# Reading a binder interface on an ABM domain

Begin with R67, an arginine on a helix of the target. It is long and positively charged, and it sits where a charged patch meets a greasy one. R68 and R72 add positive charge nearby, and E60 and D64 add negative charge. L75, L78 and L82 form a hydrophobic stretch that runs towards G79 and P80. A binder here has to satisfy both characters at once.

The target is an ABM domain-containing protein from bacteria. The binder is an 84-residue minibinder that makes its contacts mostly through helix 1, with help from helix 3. Every structure here, and every verdict on binding, comes from computation and not from the bench.

Target sequence: MFTVLATLKLQPGKEEEAEAVLQELAARVEAEEPGTLAYIFHRVQNEPTRIVVFEVYRDEGAFDAHRRGVLREFLGRLGPLLDSGSTKIEVLERIAGFQRS

Starting binder, our first baseline: GLTKKEMKSSMAFRILILEDAKDRLERNGVYNKEAEKILKKLKKAQKKANKSGSQKDFKEFLKILEKAQKIFDKLADELDRRLQ

Modelled complex:
Amino acid sequence: MFTVLATLKLQPGKEEEAEAVLQELAARVEAEEPGTLAYIFHRVQNEPTRIVVFEVYRDEGAFDAHRRGVLREFLGRLGPLLDSGSTKIEVLERIAGFQRS
Amino acid sequence: GLTKKEMKSSMAFRILILEDAKDRLERNGVYNKEAEKILKKLKKAQKKANKSGSQKDFKEFLKILEKAQKIFDKLADELDRRLQ
């Protein structure tokens, strides 16, 4: 299992457009990527330009397949809507907890 | 067309994703001179497009990006087979 936390900063004024693109992206990942086990977009409360994405992949190879697959198809649409200097991707190691099904 | 600001953000995001792919390769001991060379070329094209703001320079960045993606994809495929 391979866990990722992505932090995206949206361009101010582009929030609605960006969230629509992200909703479409999430639907495509759910439909096409069986190796992506969780893919959940969160808007930080009271911070409309900050999106946090919780991602779980079967393994690191599945994350790479996401990167080269569905995500690649969205880079042209999503990139212009981000403040990319504030975007980061963090690989996480689980130390405790559970996820109900 | 994208504005200069939108081109800048688009190029930075695409490089971030490619660098993340490179990090996986390096964590697994995969180092490749062609991949290093194409990434340097891509970053030079990024600097040029950022300075000019022109659609021509942005299109050149995208052409180099496509080549870089093919190189990195090939390395990723080889690594995936090794880790099977």

In the starting model, binder F13 sits among L75, L78, G79 and L82, while binder D20 and R24 face the charged patch. Each trial changes the current baseline, and a variant replaces it only if it is predicted to bind better.

## Trial 1: R24I

The thing to know about R24I is that it is predicted to weaken the interaction with the target severely. In the baseline, R24 on helix 1 packs against target E60 and D64 and forms a salt bridge with D64. Isoleucine has no charge to offer these two acids, which probably explains much of the loss. The variant's own pose is too uncertain to read contacts from. The baseline stays.

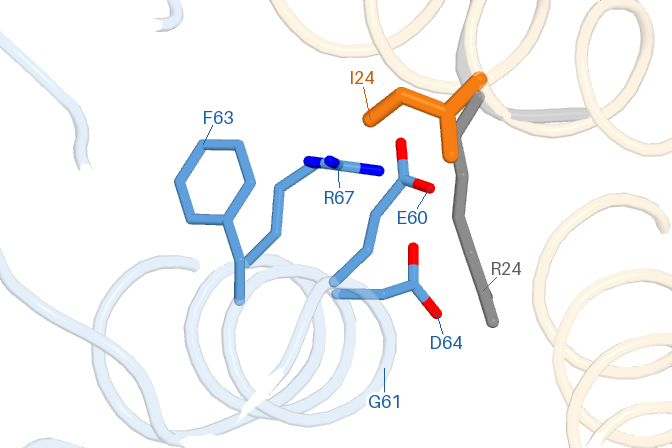
Close-up of R24I laid onto the earlier design's pose, with the old side chain gray, the new one orange, and target residues including E60, D64 and R67 blue. The close-ups each come from a single predicted structure, whose polar contacts are dashed; the discussion ignores those that don't recur across predictions.

## Trial 2: R14E

Binding-wise, the R14E variant is impaired, according to the prediction. R14 lies on helix 1 and rests against target L75, and E14 touches the same leucine. The contact list therefore does not separate the two. A plausible inference is that a negative charge is a poor neighbour for a hydrophobic side chain. The baseline is unchanged.

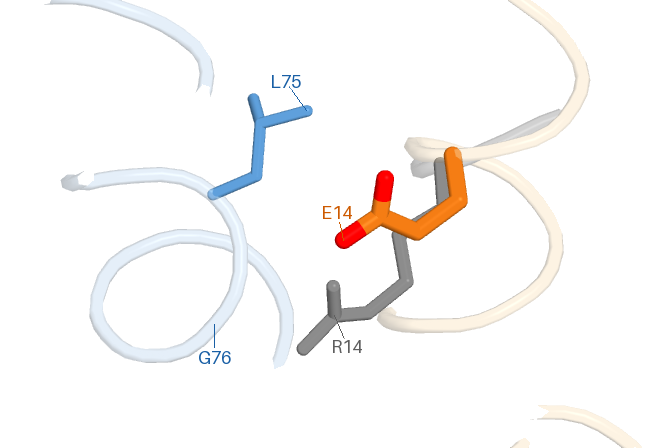
Close-up of R14E beside target residues L75 and G76.

## Trial 3: L2E and I17A

The variant with L2E and I17A looks like a far worse binder than the baseline in the model. L2, in the loop before helix 1, packs on target P80, and I17 on helix 1 packs on R67. Both contacts nearly vanish with E2 and A17. F13 also loses L75 and L78, though it gains S84. Less hydrophobic surface is the likely common thread, but the pair cannot tell us which replacement costs more. Neither is kept.

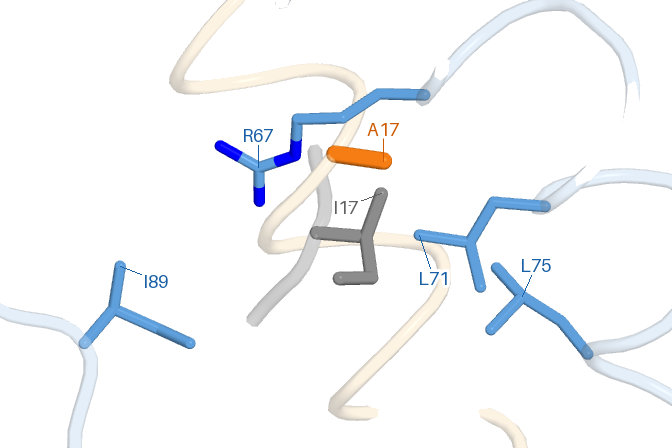
Close-up of I17A with target residues R67, L71, L75 and I89.

## Trial 4: F13S

For the F13S variant, the interface with the target is predicted to bind much worse. F13 is the helix 1 phenylalanine that packs on L75, L78, G79 and L82. S13 manages only a marginal touch on S84. A small polar side chain cannot fill the space of an aromatic ring, and that is the probable reason. The baseline keeps its phenylalanine.

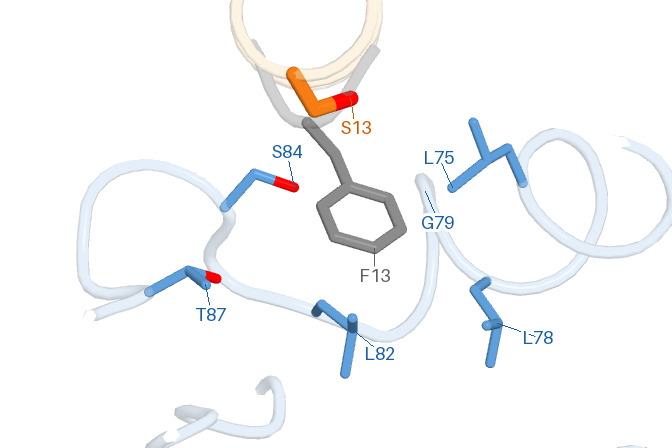
Close-up of F13S with target residues L75, L78, G79, L82, S84 and T87.

## Trial 5: A21Y

Affinity for the target after A21Y: about unchanged, by prediction. A21 on helix 1 packs on target R67, and Y21 reaches both R67 and R68. Other contacts shift, however. I17 trades R67 for L75, F13 loses L78, and R24 now lies close to R67, positive near positive. These gains and losses may offset one another. The replacement is not carried forward.

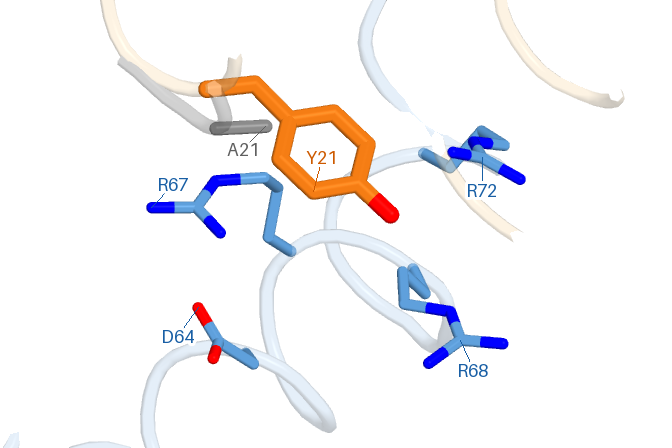
Close-up of A21Y with target residues D64, R67, R68 and R72.

## Trial 6: E6R

The thing to know about E6R is that it is predicted to weaken the interaction with the target. E6 on helix 1 forms a salt bridge with target K14 and packs on P80. R6 still packs on P80 but places a positive charge near the positive K14. Repulsion between the two is the likely cost. The baseline stays as it is.

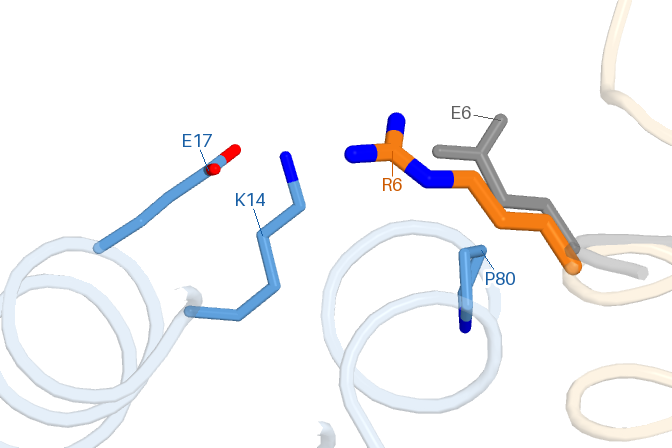
Close-up of E6R with target residues K14, E17 and P80.

## Trial 7: D20E

Binding-wise, the D20E variant is about unchanged in the prediction. D20 on helix 1 packs on target F63 and R67 and forms a salt bridge with R67. The longer E20 packs on R67 and I89, leaving F63, and the salt bridge no longer appears. The negative charge is still there, which may help explain the small effect. D20 remains in the baseline.

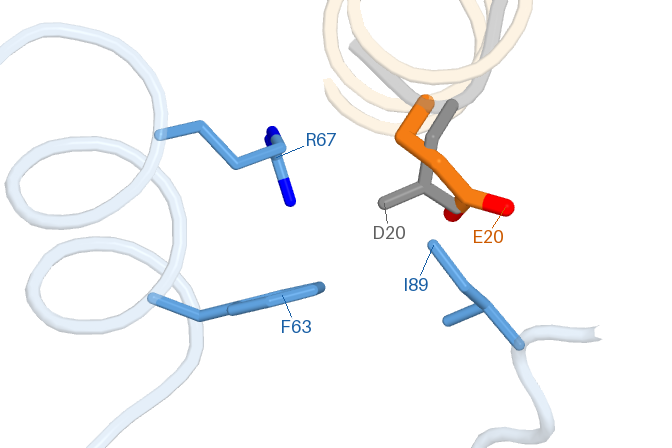
Close-up of D20E with target residues F63, R67 and I89.

## Trial 8: D77W

The D77W variant looks like a worse binder than the baseline, again by prediction. D77 sits on helix 3 and forms a salt bridge with target R68. W77 has no steady contact with the target at all. Losing a charge that matched the arginine, with nothing in exchange, is the probable reason. The aspartate stays.

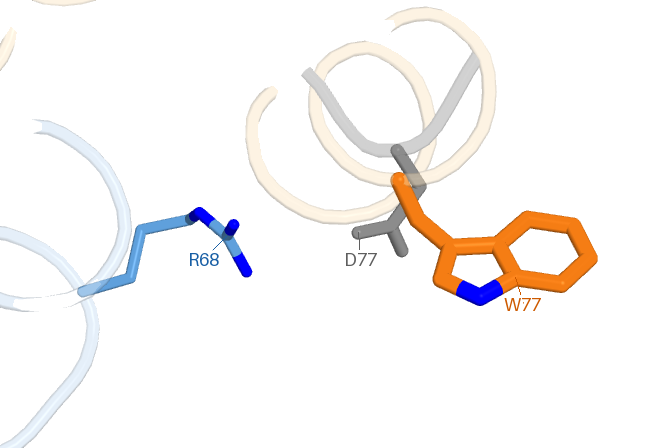
Close-up of D77W with target residue R68.

## Trial 9: D20S and Q69F

For the variant with D20S and Q69F, the interface with the target is predicted to bind better. On helix 1, D20's salt bridge with target R67 gives way to a hydrogen bond from S20, which still packs on R67. On helix 3, Q69 and F69 both pack on R72. An aromatic ring can sit well against an arginine, so F69 may contribute, but the two replacements arrive together and neither can claim the credit. Both enter the new baseline.

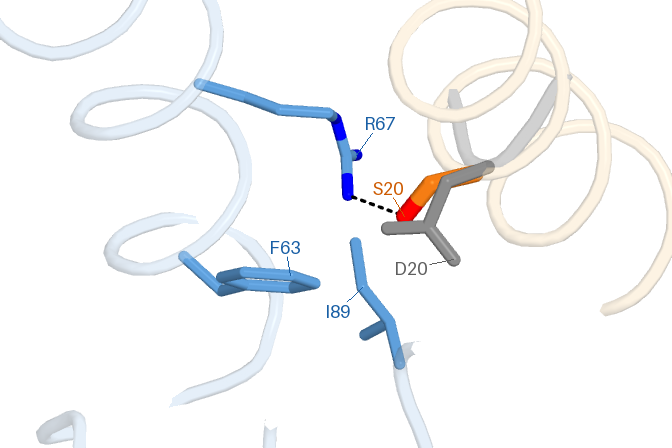
Close-up of D20S with target residues F63, R67 and I89.

## Trial 10: I17L and A21I

Affinity for the target after I17L and A21I: greatly reduced, by prediction. In the new baseline, I17 packs on target R67 and L71, and A21 packs on R67. L17 keeps R67 but swaps L71 for L75, while I21 moves to R68. Nearby, S10 loses P80 and L16 loses I89. The altered shapes may disturb how helix 1 sits, though the pair does not show which one matters. Neither is kept.

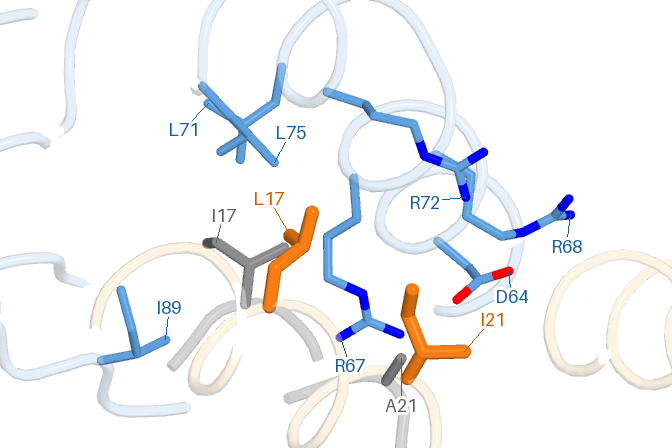
Close-up of I17L and A21I with target residues including R67, R68, L71 and L75.

## Trial 11: R14M

The thing to know about R14M is that it is predicted to leave the interaction with the target much as it was. R14 packs on target L75, and so does M14. Methionine is flexible and hydrophobic, a reasonable partner for leucine, so the swap plausibly costs nothing and gains nothing. The baseline keeps R14.

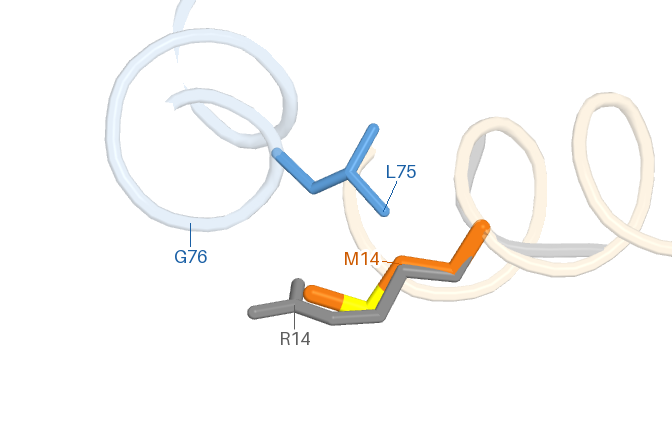
Close-up of R14M beside target residues L75 and G76.

## Trial 12: R24K

Binding-wise, the R24K variant is impaired in the prediction. K24 keeps everything listed for R24: packing on target E60 and D64, and the salt bridge with D64. Its own contacts therefore do not explain the result. Elsewhere, S20 no longer packs on R67 and D80 loses its salt bridge with R68, which may contribute. The arginine stays.

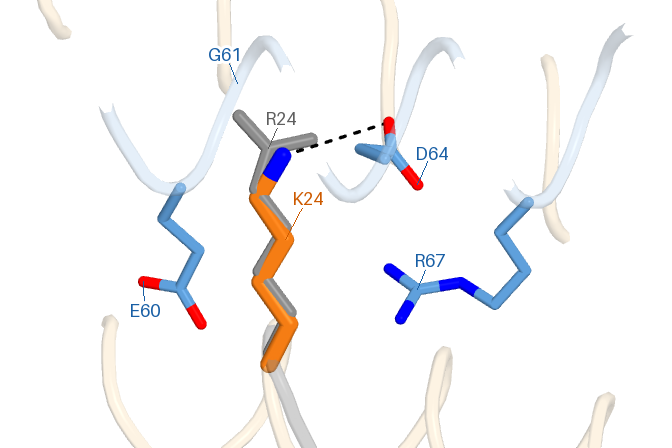
Close-up of R24K with target residues E60, G61, D64 and R67.

## Trial 13: L16I and S20A

The variant with L16I and S20A looks like a worse binder than the baseline, as modelled. L16 on helix 1 packs on target T87 and I89, and I16 keeps only T87. S20 both packs on R67 and hydrogen-bonds to it, whereas A20 can only pack. Each loss is a possible cause, and the trial does not separate them. The baseline is unchanged.

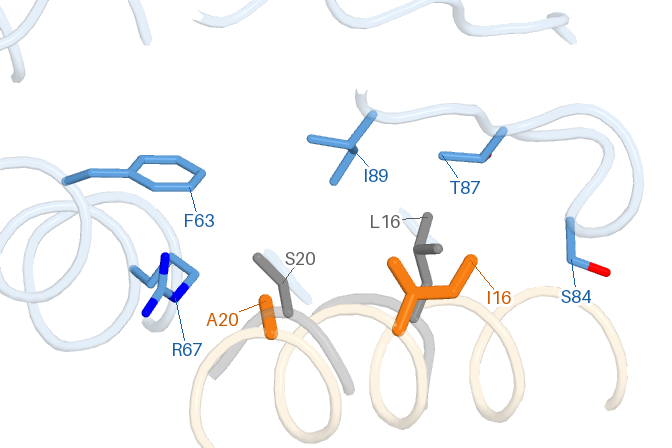
Close-up of L16I and S20A with target residues F63, R67, S84, T87 and I89.

## Trial 14: F13M

For the F13M variant, the interface with the target is predicted to bind worse. M13 still packs on target L75, L78 and L82 but drops G79. S10 also loses P80, and A21 loses R67. Methionine is hydrophobic but lacks the aromatic ring, and it probably fills this site less well. Phenylalanine remains.

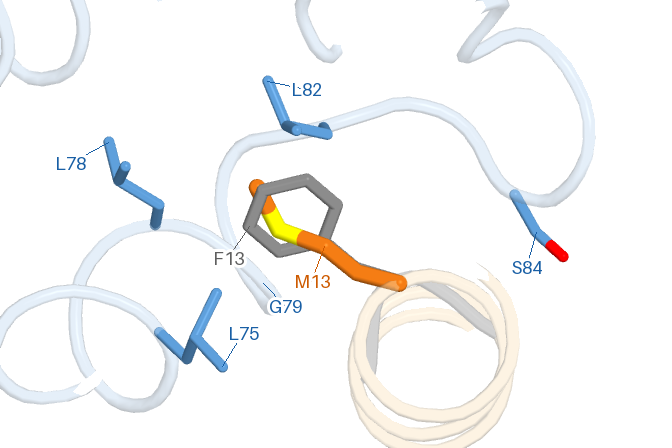
Close-up of F13M with target residues L75, L78, G79, L82 and S84.

## Trial 15: E6M

Affinity for the target after E6M: about unchanged, by prediction. M6 gives up E6's salt bridge with target K14 but still packs on P80. Methionine brings no charge to clash with the lysine, and its hydrophobic contact may make up for the lost pairing. E6 stays in the baseline.

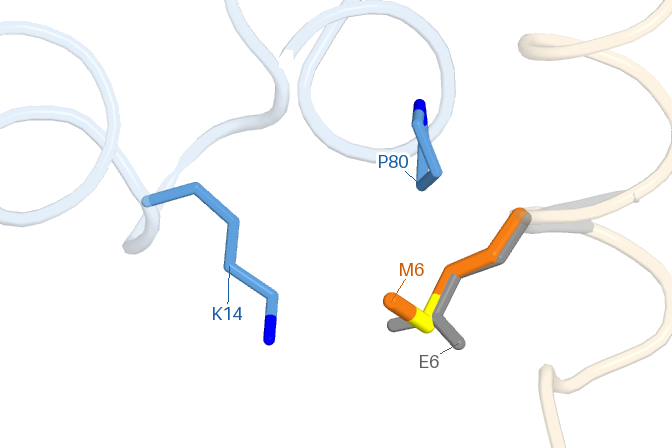
Close-up of E6M with target residues K14 and P80.

## Trial 16: S20W

The thing to know about S20W is that it is predicted to weaken the interaction with the target. S20 packs on target R67 and hydrogen-bonds to it. W20 turns to F63, I89 and V91 instead, and D73 on helix 3 loses its packing on R68. More hydrophobic contact does not pay here, perhaps because so bulky a side chain displaces the R67 contacts. Serine stays.

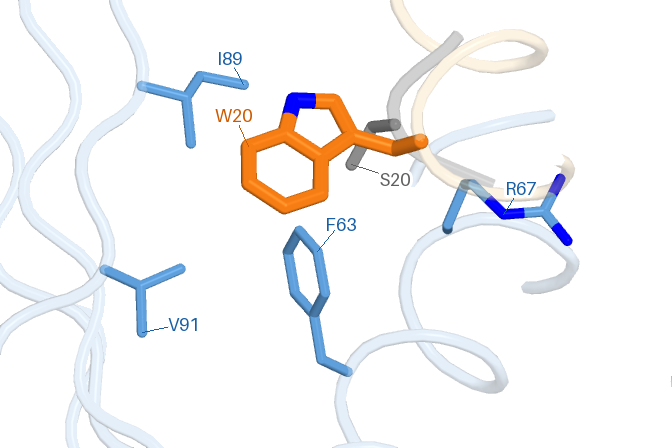
Close-up of S20W with target residues F63, R67, I89 and V91.

## Trial 17: S9G

Binding-wise, the S9G variant is improved, according to the prediction. S9 on helix 1 hydrogen-bonds through its side chain to the backbone of target L82, and through its own backbone to S84. G9 loses both and hardly meets the target. Its neighbours gain, though: K5 forms a backbone hydrogen bond to Q11, S10 pairs backbone to backbone with G79, and A12 packs on S84. Removing the side chain may let this stretch settle closer. S9G joins the baseline.

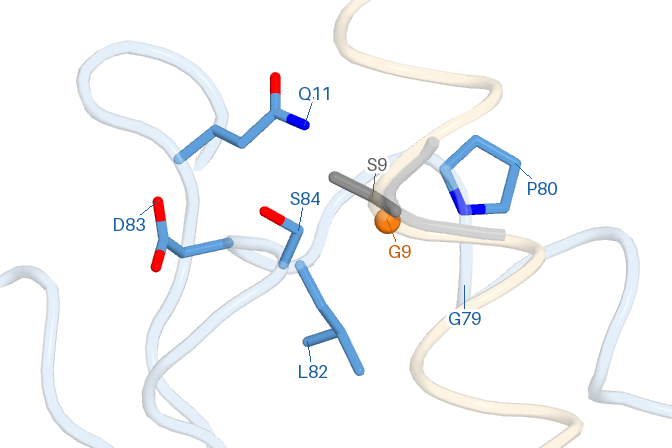
Close-up of S9G with target residues including Q11, G79, L82 and S84.

## Trial 18: R14Y

The R14Y variant looks like neither a better nor a worse binder than the baseline, by prediction. Y14 packs on target L75 just as R14 does, and I17 picks up L75 as well. The extra contact brings no visible benefit, and the contacts do not say why. R14 stays.

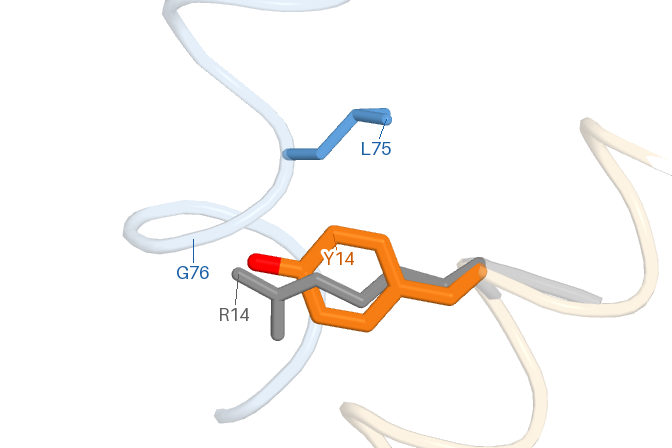
Close-up of R14Y beside target residues L75 and G76.

## The final design

The overall best is the baseline from S9G, which carries D20S, Q69F and S9G. It is predicted to bind far better than the starting design.

Final binder: GLTKKEMKGSMAFRILILESAKDRLERNGVYNKEAEKILKKLKKAQKKANKSGSQKDFKEFLKILEKAFKIFDKLADELDRRLQ

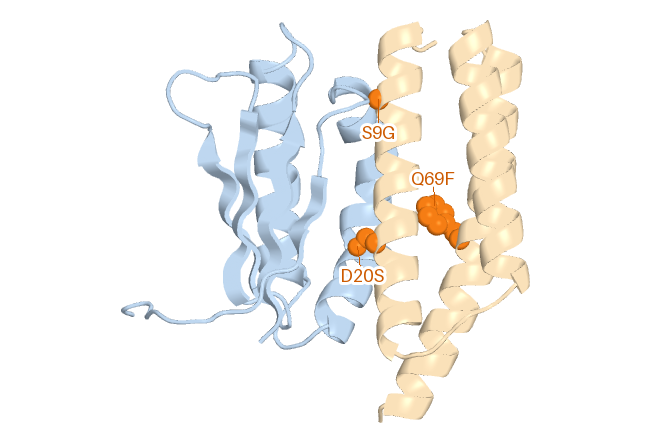
The whole final complex, with the target pale blue, the binder pale orange, and the side chains that differ from the start shown as orange spheres.

## What this target wants from a binder

The predictions favor a large aromatic side chain at binder position 13, facing target L75, L78, G79 and L82. Serine there is far worse, and methionine is still worse. Position 14, against L75, accepts arginine, methionine or tyrosine, but not glutamate.

Near the target's acids, position 24 favors arginine specifically, since even lysine falls short. On helix 3, D77 suits R68, and tryptophan is a poor substitute. At position 6, glutamate and methionine do equally well, so the salt bridge with K14 seems dispensable. A positive charge there is what to avoid.

Facing R67, position 20 appears to favor a small polar side chain. Serine arrives in a better pair, alanine in a worse one, and tryptophan alone is worse. Phenylalanine at 69, beside R72, shares its credit with that serine. Position 9 favors glycine over serine, a reminder that a residue can help by making room for its neighbours.

Positions 2, 16, 17 and 21 call for more caution. The baseline residues L2, L16, I17 and A21 are the safer choices, but the losses at the first three come only from paired replacements. At 21, tyrosine alone is neutral, while isoleucine has been tried only alongside I17L.